# Nanobody mutants against a Geodermatophilaceae endonuclease domain

## The target and its site

The target is an endonuclease domain-containing protein from Geodermatophilaceae, and the sequence shown may be one domain of a longer protein.

Target sequence: MRLLLHRSDLPTPTAQHRVLDARGRFVAIVDFAWPERRIALEYDGRWHGEPGQFAKDRARLNRLTAAGWRVLFVTAEDMRDPALLLRRIAAALAW

The site combines helix and loop. One part is the loop S8 to T12, with D9 as its acidic residue. Another is the C-terminal stretch L93, A94 and W95, which is largely nonpolar. Between and around them lie the small residues A90 and A91 and the basic residues R37, R87 and R88. A binder therefore meets greasy patches, positive charge and one prominent negative charge close together.

The binder is a nanobody, a single antibody domain that makes contact mainly through three loops, CDR1 to CDR3. Its residues are numbered sequentially along the chain shown, not by an antibody scheme.

Starting binder sequence: DVQLQASGGGSVQAGGSLRLSCVASQNISRLLAMGWYRQVPGSQRERVALITEDGTMYAGSVEGRFTISRDNAKNSIYLQMNNLKPEDSAVYYCRALRRRDYWGQGTQVTVSS

This is the structural model for those sequences.
Amino acid sequence: MRLLLHRSDLPTPTAQHRVLDARGRFVAIVDFAWPERRIALEYDGRWHGEPGQFAKDRARLNRLTAAGWRVLFVTAEDMRDPALLLRRIAAALAW
Amino acid sequence: DVQLQASGGGSVQAGGSLRLSCVASQNISRLLAMGWYRQVPGSQRERVALITEDGTMYAGSVEGRFTISRDNAKNSIYLQMNNLKPEDSAVYYCRALRRRDYWGQGTQVTVSS
Repeated sequence: MRLLLHRSDLPTPTAQHRVLDARGRFVAIVDFAWPERRIALEYDGRWHGEPGQFAKDRARLNRLTAAGWRVLFVTAEDMRDPALLLRRIAAALAW
Repeated sequence: DVQLQASGGGSVQAGGSLRLSCVASQNISRLLAMGWYRQVPGSQRERVALITEDGTMYAGSVEGRFTISRDNAKNSIYLQMNNLKPEDSAVYYCRALRRRDYWGQGTQVTVSS
């Protein structure tokens, strides 16, 4: 993922970005971010195993959304068409 | 670097139409996205329309009235604005994305009731 973004014509993202809310409180660390656009990009892997993980993931996403962030999820299937993935990210960044 | 020149603004009565143009200094087929934003003094720029290789997007307030298009041969994008309303009055800016944002100088649109 990092190499794909680096070699692209996209603006350079910040890796492992610490997201803060409007009051400066910690929200989450996201895989890649464009903070000026409040866009995060995350690799959405398969099931992570433990009971309760879905609730934690949903709660985390809710906190990110409440902080004004849009989170884009990248799947393993998305990585099979990198050109399309980059165009979708570009559309989100431009919008 | 990409230079963008926007034009086509003016004054029109409500219900009227205008067509904005934006000419790029580079081949627009190399740009990831192009679009239009607008700004009323004292407010933030708001998105209006976007065009990419995969399609178009519109703000809800203009959907069905505005159409964005591109002409690669002329290195240009356009915004056809129909059924204009006084709340559409703003400075309209052309934007392009490639590694960073590029902005045009803006063109004033004024819609009187």

In the starting model, binder L32 in CDR1 packs against D9, L10 and A90. In CDR2, L50 and M57 lie against W95, while D54 forms a salt bridge with R87. In CDR3, R98 and R99 pair with D9, and D101 pairs with R37.

Every structure and every outcome here is computed by a structure prediction model; none has been checked by experiment.

Each mutant below is compared with the baseline, meaning the best design up to that point. A mutant that improves on the baseline replaces it.

## L50Y/R99K

Explain whether the L50Y/R99K mutant is predicted to gain or lose affinity for the target compared with the baseline.

Prediction: It loses affinity, and the baseline stays. In the baseline, L50 (CDR2) packs against A91, A94 and W95, while R99 (CDR3) forms a salt bridge and a backbone-to-backbone H-bond with D9. The mutant's modelled pose is too uncertain to show what Y50 or K99 does instead. The contacts therefore don't explain the loss, and it can't be assigned to either mutation.

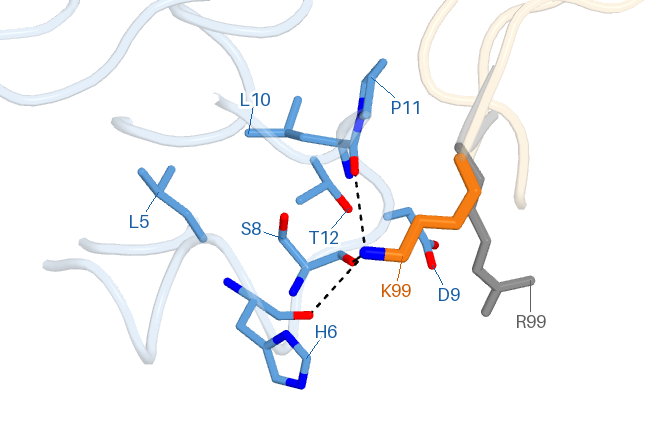
Close-up of R99K, with the old side chain in gray, the new one in orange and target residues L5, H6, S8, D9, L10, P11 and T12 in blue. Here and below, any dashes link polar atoms that lie close in one sampled model; the text follows the consensus of the predictions, so the two can differ.

## M57K/R100H

Indicate whether M57K/R100H is predicted to raise, lower or preserve binding to the target.

Prediction: It preserves binding, so the baseline stays. M57 sits in CDR2 against W95, and K57 packs against the same residue. A likely reason is that lysine's long carbon chain can cover the ring much as methionine does. Position 100, in CDR3, has no steady target contact as either arginine or histidine. Binder L97 also picks up contact with L93, with no clear effect on the outcome.

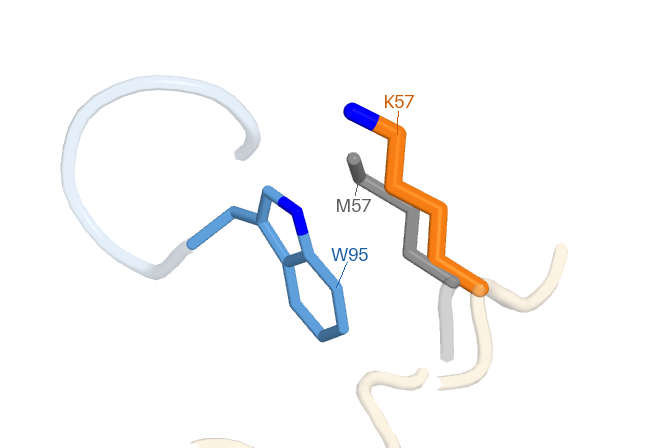
Close-up of M57K beside target residue W95.

## L50E/Y58L

May I ask you to tell me whether the L50E/Y58L mutant is predicted to bind the target less or more avidly than the baseline?

Prediction: Much less avidly, and the baseline stays. Both positions are in CDR2. L50 packs against A91, A94 and W95, whereas Y58 only grazes W95. The mutant has no reliable modelled pose, so the fate of those contacts is unknown. The drop is large, but its cause is open, and the two mutations can't be separated here.

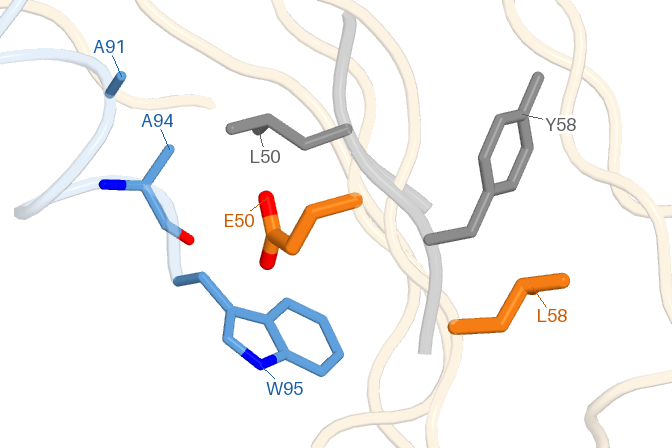
Close-up of L50E and Y58L near target residues A91, A94 and W95.

## L32N/E53Q/M57K

So if I introduce L32N/E53Q/M57K, does predicted binding go down?

Prediction: No, it goes up, and this mutant becomes the baseline. In CDR1, L32 packs against D9, L10 and A90; N32 keeps L10 and A90 and adds a side-chain H-bond to the backbone of D9. In CDR2, Q53 packs against R87 as E53 did, and K57 stays on W95. L50 loses A91, while L97 gains L93. The new polar contact at N32 may help, but the three mutations arrive together. M57K made no clear difference alongside R100H, which hints that the gain lies mostly elsewhere.

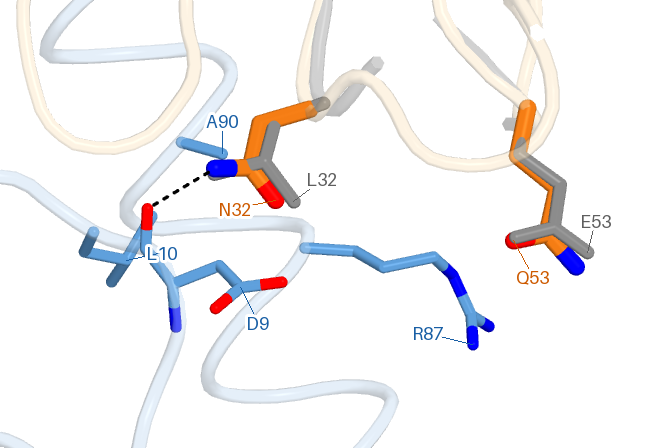
Close-up of L32N and E53Q with target residues D9, L10, R87 and A90.

## D54I/R99K

Is the interaction with the target likely to be reinforced by D54I/R99K?

Prediction: Yes, likely reinforced, and the baseline moves to this mutant. In CDR2, D54 gives up its salt bridge with R87, but I54 packs against R87, R88 and A91. In CDR3, K99 replaces the R99 salt bridge with side-chain H-bonds to the backbone of S8 and L10, while the backbone-to-backbone H-bond with D9 remains. R95 loses its H-bond to the backbone of L93. The wider nonpolar packing and the new H-bonds plausibly outweigh the lost salt bridges, though the share of each mutation is unknown. R99K was also present in the weaker L50Y/R99K mutant, so its effect may depend on its partner.

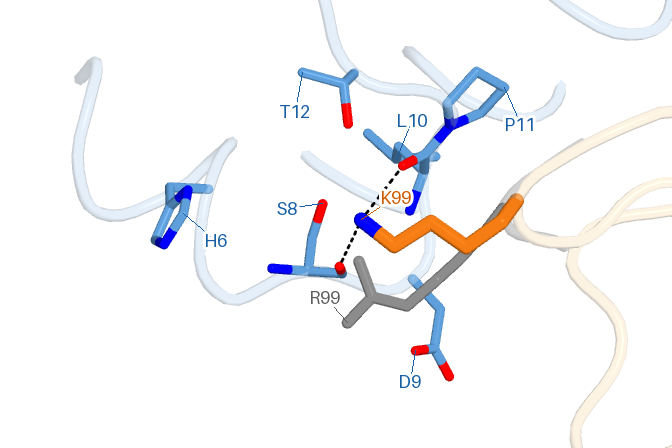
Close-up of R99K with target residues H6, S8, D9, L10, P11 and T12.

## N32I/Y58L/R95W

Explain how N32I/Y58L/R95W is predicted to change binding to the target.

Prediction: It erodes binding badly, and the baseline stays. In CDR1, I32 packs against D9, L10 and A90 but cannot replace N32's side-chain H-bond to the D9 backbone. In CDR3, W95 of the binder still packs against target A94, yet the H-bond from R95 to the A94 backbone is gone. L97 also loses P11 and L93. Y58 and L58 (CDR2) both touch target W95 only lightly. The loss of polar contacts is a plausible cause, shared among mutations that can't be told apart.

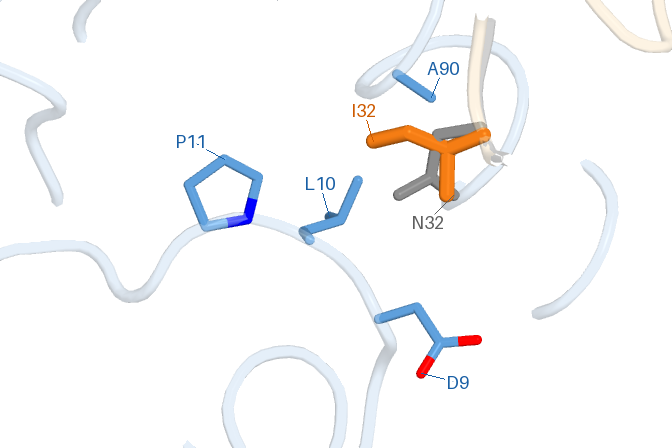
Close-up of N32I with target residues D9, L10, P11 and A90.

## N32E/Y58Q

Explain whether the N32E/Y58Q mutant is predicted to gain or lose affinity for the target compared with the baseline.

Prediction: It loses a great deal of affinity, so the baseline stays. N32 in CDR1 bonds to the backbone of D9 and packs against A90. E32 packs against L10 and A90 but drops that H-bond, and its negative charge probably sits poorly near the acidic D9. Position 58, in CDR2, stays at the edge of W95 in both forms. K99 gains an H-bond to the backbone of H6, which evidently doesn't compensate. Y58Q may still contribute to the loss.

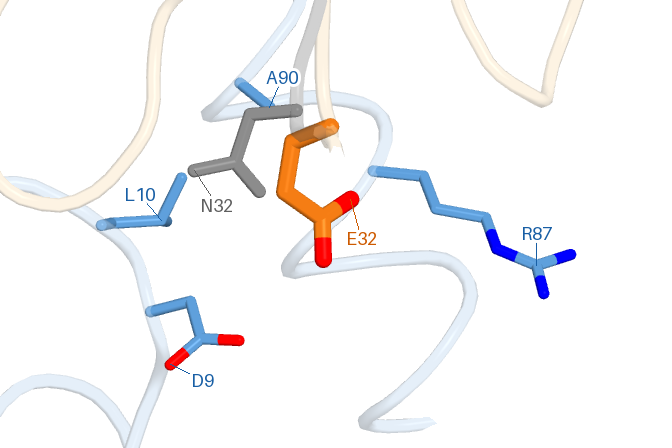
Close-up of N32E with target residues D9, L10, R87 and A90.

## N32W/L50E

Indicate whether N32W/L50E is predicted to raise, lower or preserve binding to the target.

Prediction: It preserves binding, and the baseline stays. In CDR1, W32 keeps the side-chain H-bond to the D9 backbone and spreads over D9, L10, L86, R87 and A90. In CDR2, E50 still packs against A94 and W95, as L50 did. K99 loses its H-bond to the S8 backbone and its packing on D9. The broad aromatic contact may offset losses elsewhere. The result also shows that glutamate at position 50 isn't ruinous in every setting.

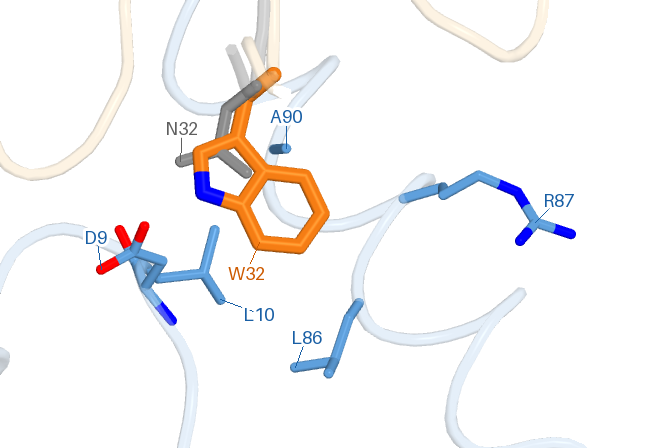
Close-up of N32W with target residues D9, L10, L86, R87 and A90.

## I54F/K99G

May I ask you to tell me whether the I54F/K99G mutant is predicted to bind the target less or more avidly than the baseline?

Prediction: Less avidly, so the baseline stays. In CDR2, F54 keeps I54's packing on R87, R88 and A91 and adds L84. In CDR3, K99 had bonded to the backbones of S8, D9 and L10, but G99 merely brushes D9. N32 also loses its H-bond to D9, and Q53 loses R87. Glycine has no side chain to replace lysine's contacts, which probably matters, although I54F isn't tested alone.

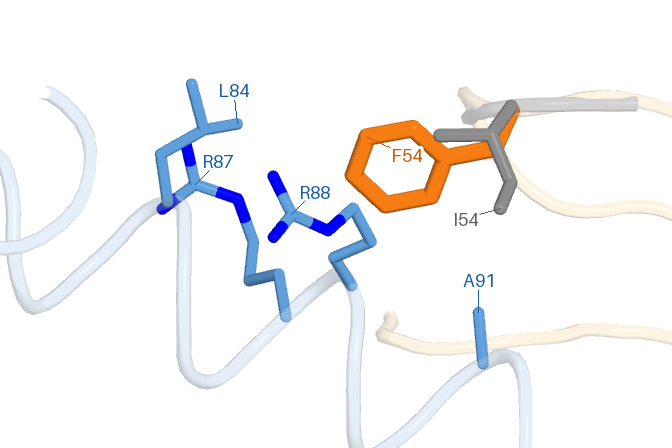
Close-up of I54F, the old binder laid onto the new pose, with target residues L84, R87, R88 and A91.

## K57R/L97N

So if I introduce K57R/L97N, does predicted binding go down?

Prediction: Yes, it drops, and the baseline stays. In CDR3, L97 packs against P11, L93 and A94, while N97 has no steady target contact. In CDR2, R57 remains on W95 but now lies near R70, which has the same charge. N32 loses its H-bond to D9, R95 its packing on A94 and R98 its packing on D9. Swapping a nonpolar side chain for a polar one in a greasy pocket is a likely cost, though K57R could share the blame.

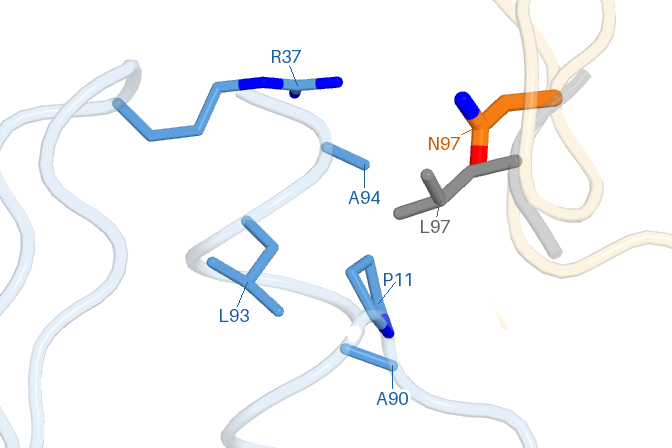
Close-up of L97N with target residues P11, R37, A90, L93 and A94.

## N32Y/K57M

Is the interaction with the target likely to be reinforced by N32Y/K57M?

Prediction: No, likely undermined, so the baseline stays. In CDR1, Y32 packs widely, touching D9, L10, L86, R87 and A90, but it lacks N32's H-bond to the D9 backbone. In CDR2, M57 packs against W95 just as K57 does. The lost H-bond is the clearest change and may explain the result, even with more surface covered. The two mutations remain unseparated.

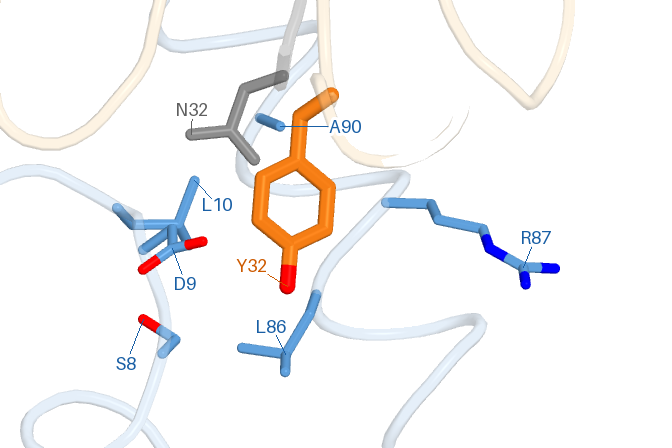
Close-up of N32Y with target residues S8, D9, L10, L86, R87 and A90.

## R98K/D101Y

Explain how R98K/D101Y is predicted to change binding to the target.

Prediction: It boosts binding, and this mutant becomes the baseline. Both positions are in CDR3. K98 still packs against D9, without R98's salt bridge. D101 had a salt bridge with R37; Y101 instead packs against R37 and L93 and forms side-chain H-bonds to R37 and the L93 backbone. N32 gains packing on L10, while R95 loses its packing on A94. Tyrosine's mix of ring and hydroxyl plausibly suits this spot, where a basic residue lies beside a nonpolar one, but R98K comes along with it.

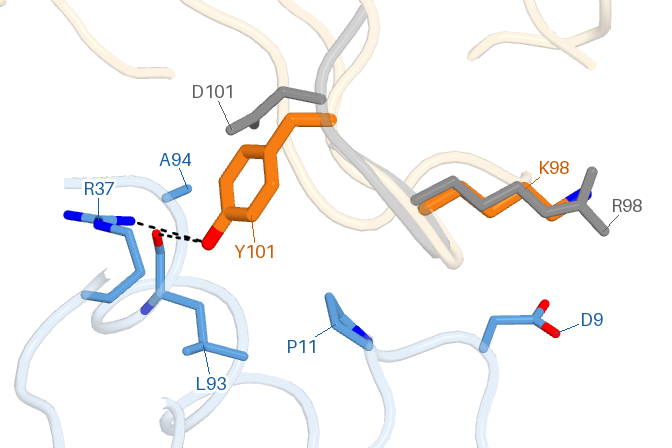
Close-up of D101Y and R98K with target residues D9, P11, R37, L93 and A94.

## N32M/L50W/K57Y

Explain whether the N32M/L50W/K57Y mutant is predicted to gain or lose affinity for the target compared with the baseline.

Prediction: It loses a great deal of affinity, and the baseline stays. In CDR1, M32 packs against D9, L10 and A90 but gives up N32's H-bond to the D9 backbone. In CDR2, W50 still meets A94 and W95, and Y57 adds A91 to W95. Elsewhere, Y37 and R95 lose H-bonds to the A94 backbone, and Q53 loses one to R87. New K99 H-bonds to T12 and the H6 backbone don't rescue it. The extra bulk in CDR2 may disturb the fit, but no single mutation can be blamed.

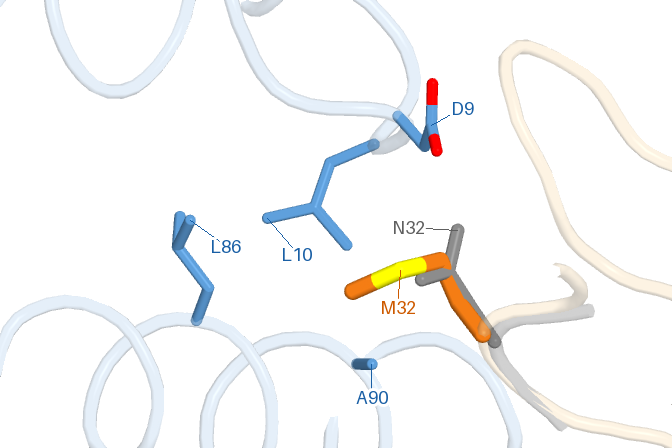
Close-up of N32M with target residues D9, L10, L86 and A90.

## R95I/L97R/Y101L

Indicate whether R95I/L97R/Y101L is predicted to raise, lower or preserve binding to the target.

Prediction: It lowers binding sharply, so the baseline stays. All three positions are in CDR3. I95 and L101 have no steady target contact, which removes R95's H-bond to the A94 backbone and all of Y101's contacts with R37 and L93. R97 keeps A94 but loses P11 and L93, and its positive charge lies near R37. The combined loss of H-bonds and packing fits the large drop, without showing which mutation costs most.

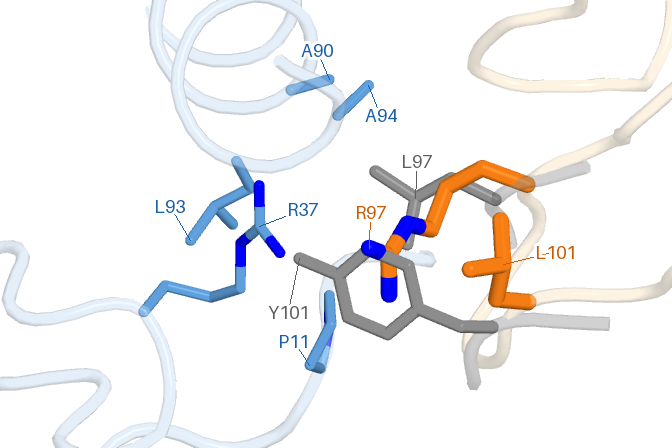
Close-up of L97R and Y101L with target residues P11, R37, A90, L93 and A94.

## L97R/Y101F

May I ask you to tell me whether the L97R/Y101F mutant is predicted to bind the target less or more avidly than the baseline?

Prediction: Much less avidly, and the baseline stays. In CDR3, F101 packs against A94 but loses Y101's contacts with R37 and L93, including both H-bonds. R97 keeps P11, gives up L93 and A94, and again places positive charge near R37. N32 loses its H-bond to D9 too. Phenylalanine retains the ring but has no hydroxyl, so the missing H-bonds are a likely part of the cost, with L97R a likely partner in it.

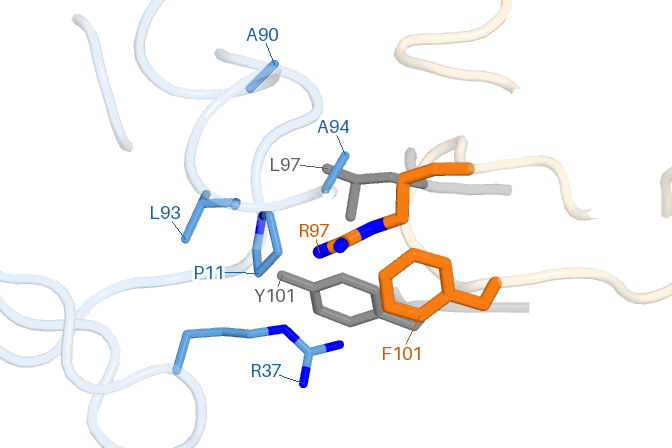
Close-up of L97R and Y101F with target residues P11, R37, A90, L93 and A94.

## K99F/Y101I

So if I introduce K99F/Y101I, does predicted binding go down?

Prediction: Yes, it drops a long way, so the baseline stays. Both positions are in CDR3. F99 keeps the backbone-to-backbone H-bond with D9 but loses K99's side-chain H-bonds to the backbones of S8 and L10. I101 has only slight contact with R37. N32 gains an H-bond to D9 and L97 gains packing on A90, yet Y37 loses its H-bond to A94. Neither new side chain can form H-bonds, which probably hurts at both positions.

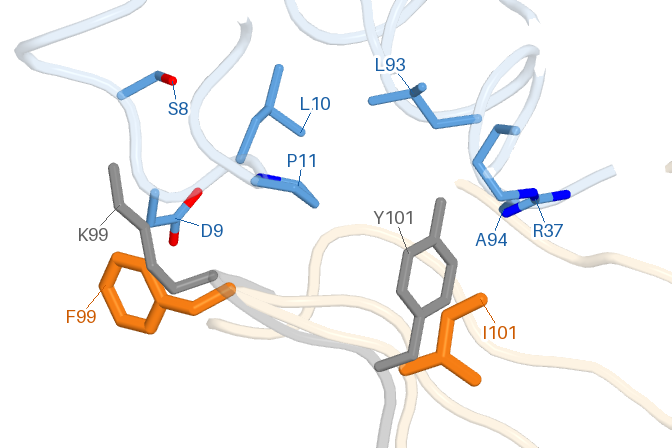
Close-up of K99F and Y101I with target residues S8, D9, L10, P11, R37, L93 and A94.

## K57R/A59P

Is the interaction with the target likely to be reinforced by K57R/A59P?

Prediction: No, likely left as is, and the baseline stays. In CDR2, R57 packs against W95 like K57, even with R70's matching charge nearby. A59 and P59 both touch W95 only faintly. The unchanged main contact plausibly explains the steady result. It also hints that L97N was the costlier half of K57R/L97N, although that mutant was built on an earlier baseline.

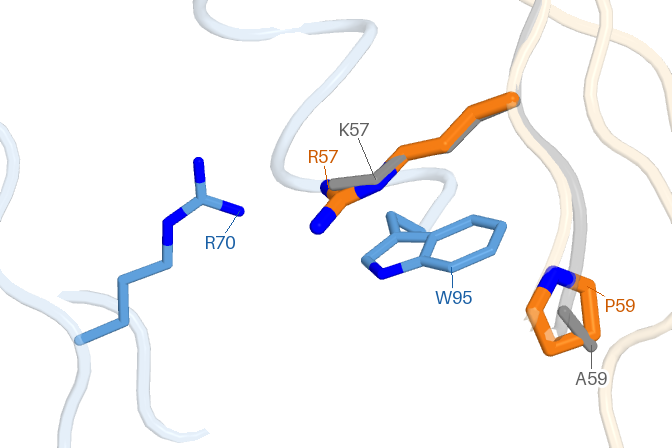
Close-up of K57R and A59P with target residues R70 and W95.

## K57I/Y58V

Explain how K57I/Y58V is predicted to change binding to the target.

Prediction: It leaves binding as is, and the baseline stays. In CDR2, I57 packs against W95 as K57 does, and V58 touches that residue as lightly as Y58. I54 loses its contact with A91, without a visible penalty. Position 57 seems to need mainly something that covers W95, charged or not. Since valine is tolerated at 58 here, the heavy losses in mutants carrying Y58L or Y58Q may owe more to their partner mutations.

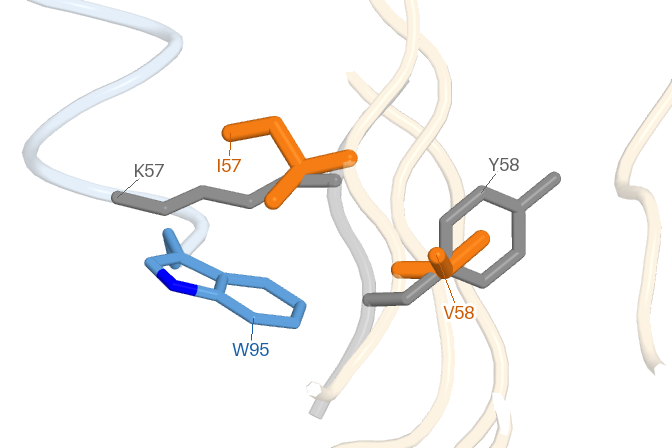
Close-up of K57I and Y58V beside target residue W95.

## The overall best design

The best design is the R98K/D101Y mutant, which also carries L32N, E53Q, M57K, D54I and R99K from the earlier baselines. It is predicted to bind far better than the start, and its modelled interface is moderately confident.

Final binder sequence: DVQLQASGGGSVQAGGSLRLSCVASQNISRLNAMGWYRQVPGSQRERVALITQIGTKYAGSVEGRFTISRDNAKNSIYLQMNNLKPEDSAVYYCRALKKRYYWGQGTQVTVSS

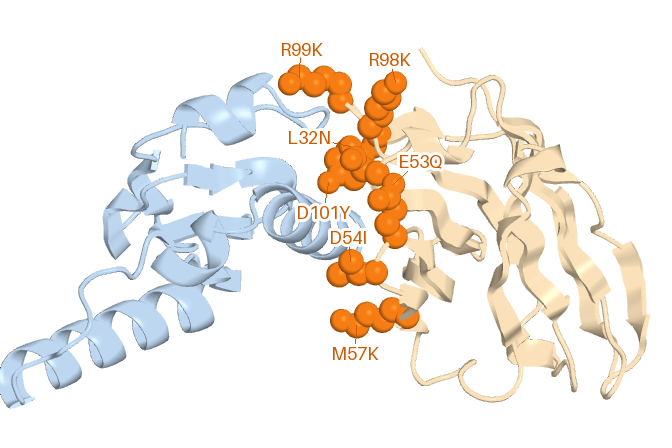
The whole final complex, with the target in pale blue, the binder in pale orange and the side chains that differ from the start as orange spheres.

## What this target wants from a binder

The predictions favor a binder that combines H-bonds to the target's backbone with nonpolar packing. At position 32, a side chain that bonds to the backbone of D9 looks best. N32 does this, and W32 does too without loss, whereas I, E, Y and M lose that bond and appear only in weaker mutants.

In CDR3, K99 is favored for its reach to the backbones of S8 and L10; glycine and phenylalanine both lack it. L97 should stay nonpolar against P11, L93 and A94, since N and R appear only in losing mutants. Y101 is favored for combining a ring with a hydroxyl near R37 and L93, and L, F and I all accompany large losses. R95 is worth keeping for its H-bond to the A94 backbone, and K98 keeps a positive charge by D9.

In CDR2, I54 offers nonpolar packing across R87, R88 and A91. L50 is the safe choice against A94 and W95; Y and W appear only in losing mutants, while E gives mixed results. Position 57 is permissive as long as it covers W95, and position 58 is a minor contact whose role remains unclear.

The things to avoid are negative charge beside D9, additional positive charge at position 97 near R37, and the loss of H-bonds in exchange for packing alone. Most of these mutations were modelled in combination, so each lesson is a lead to test one position at a time.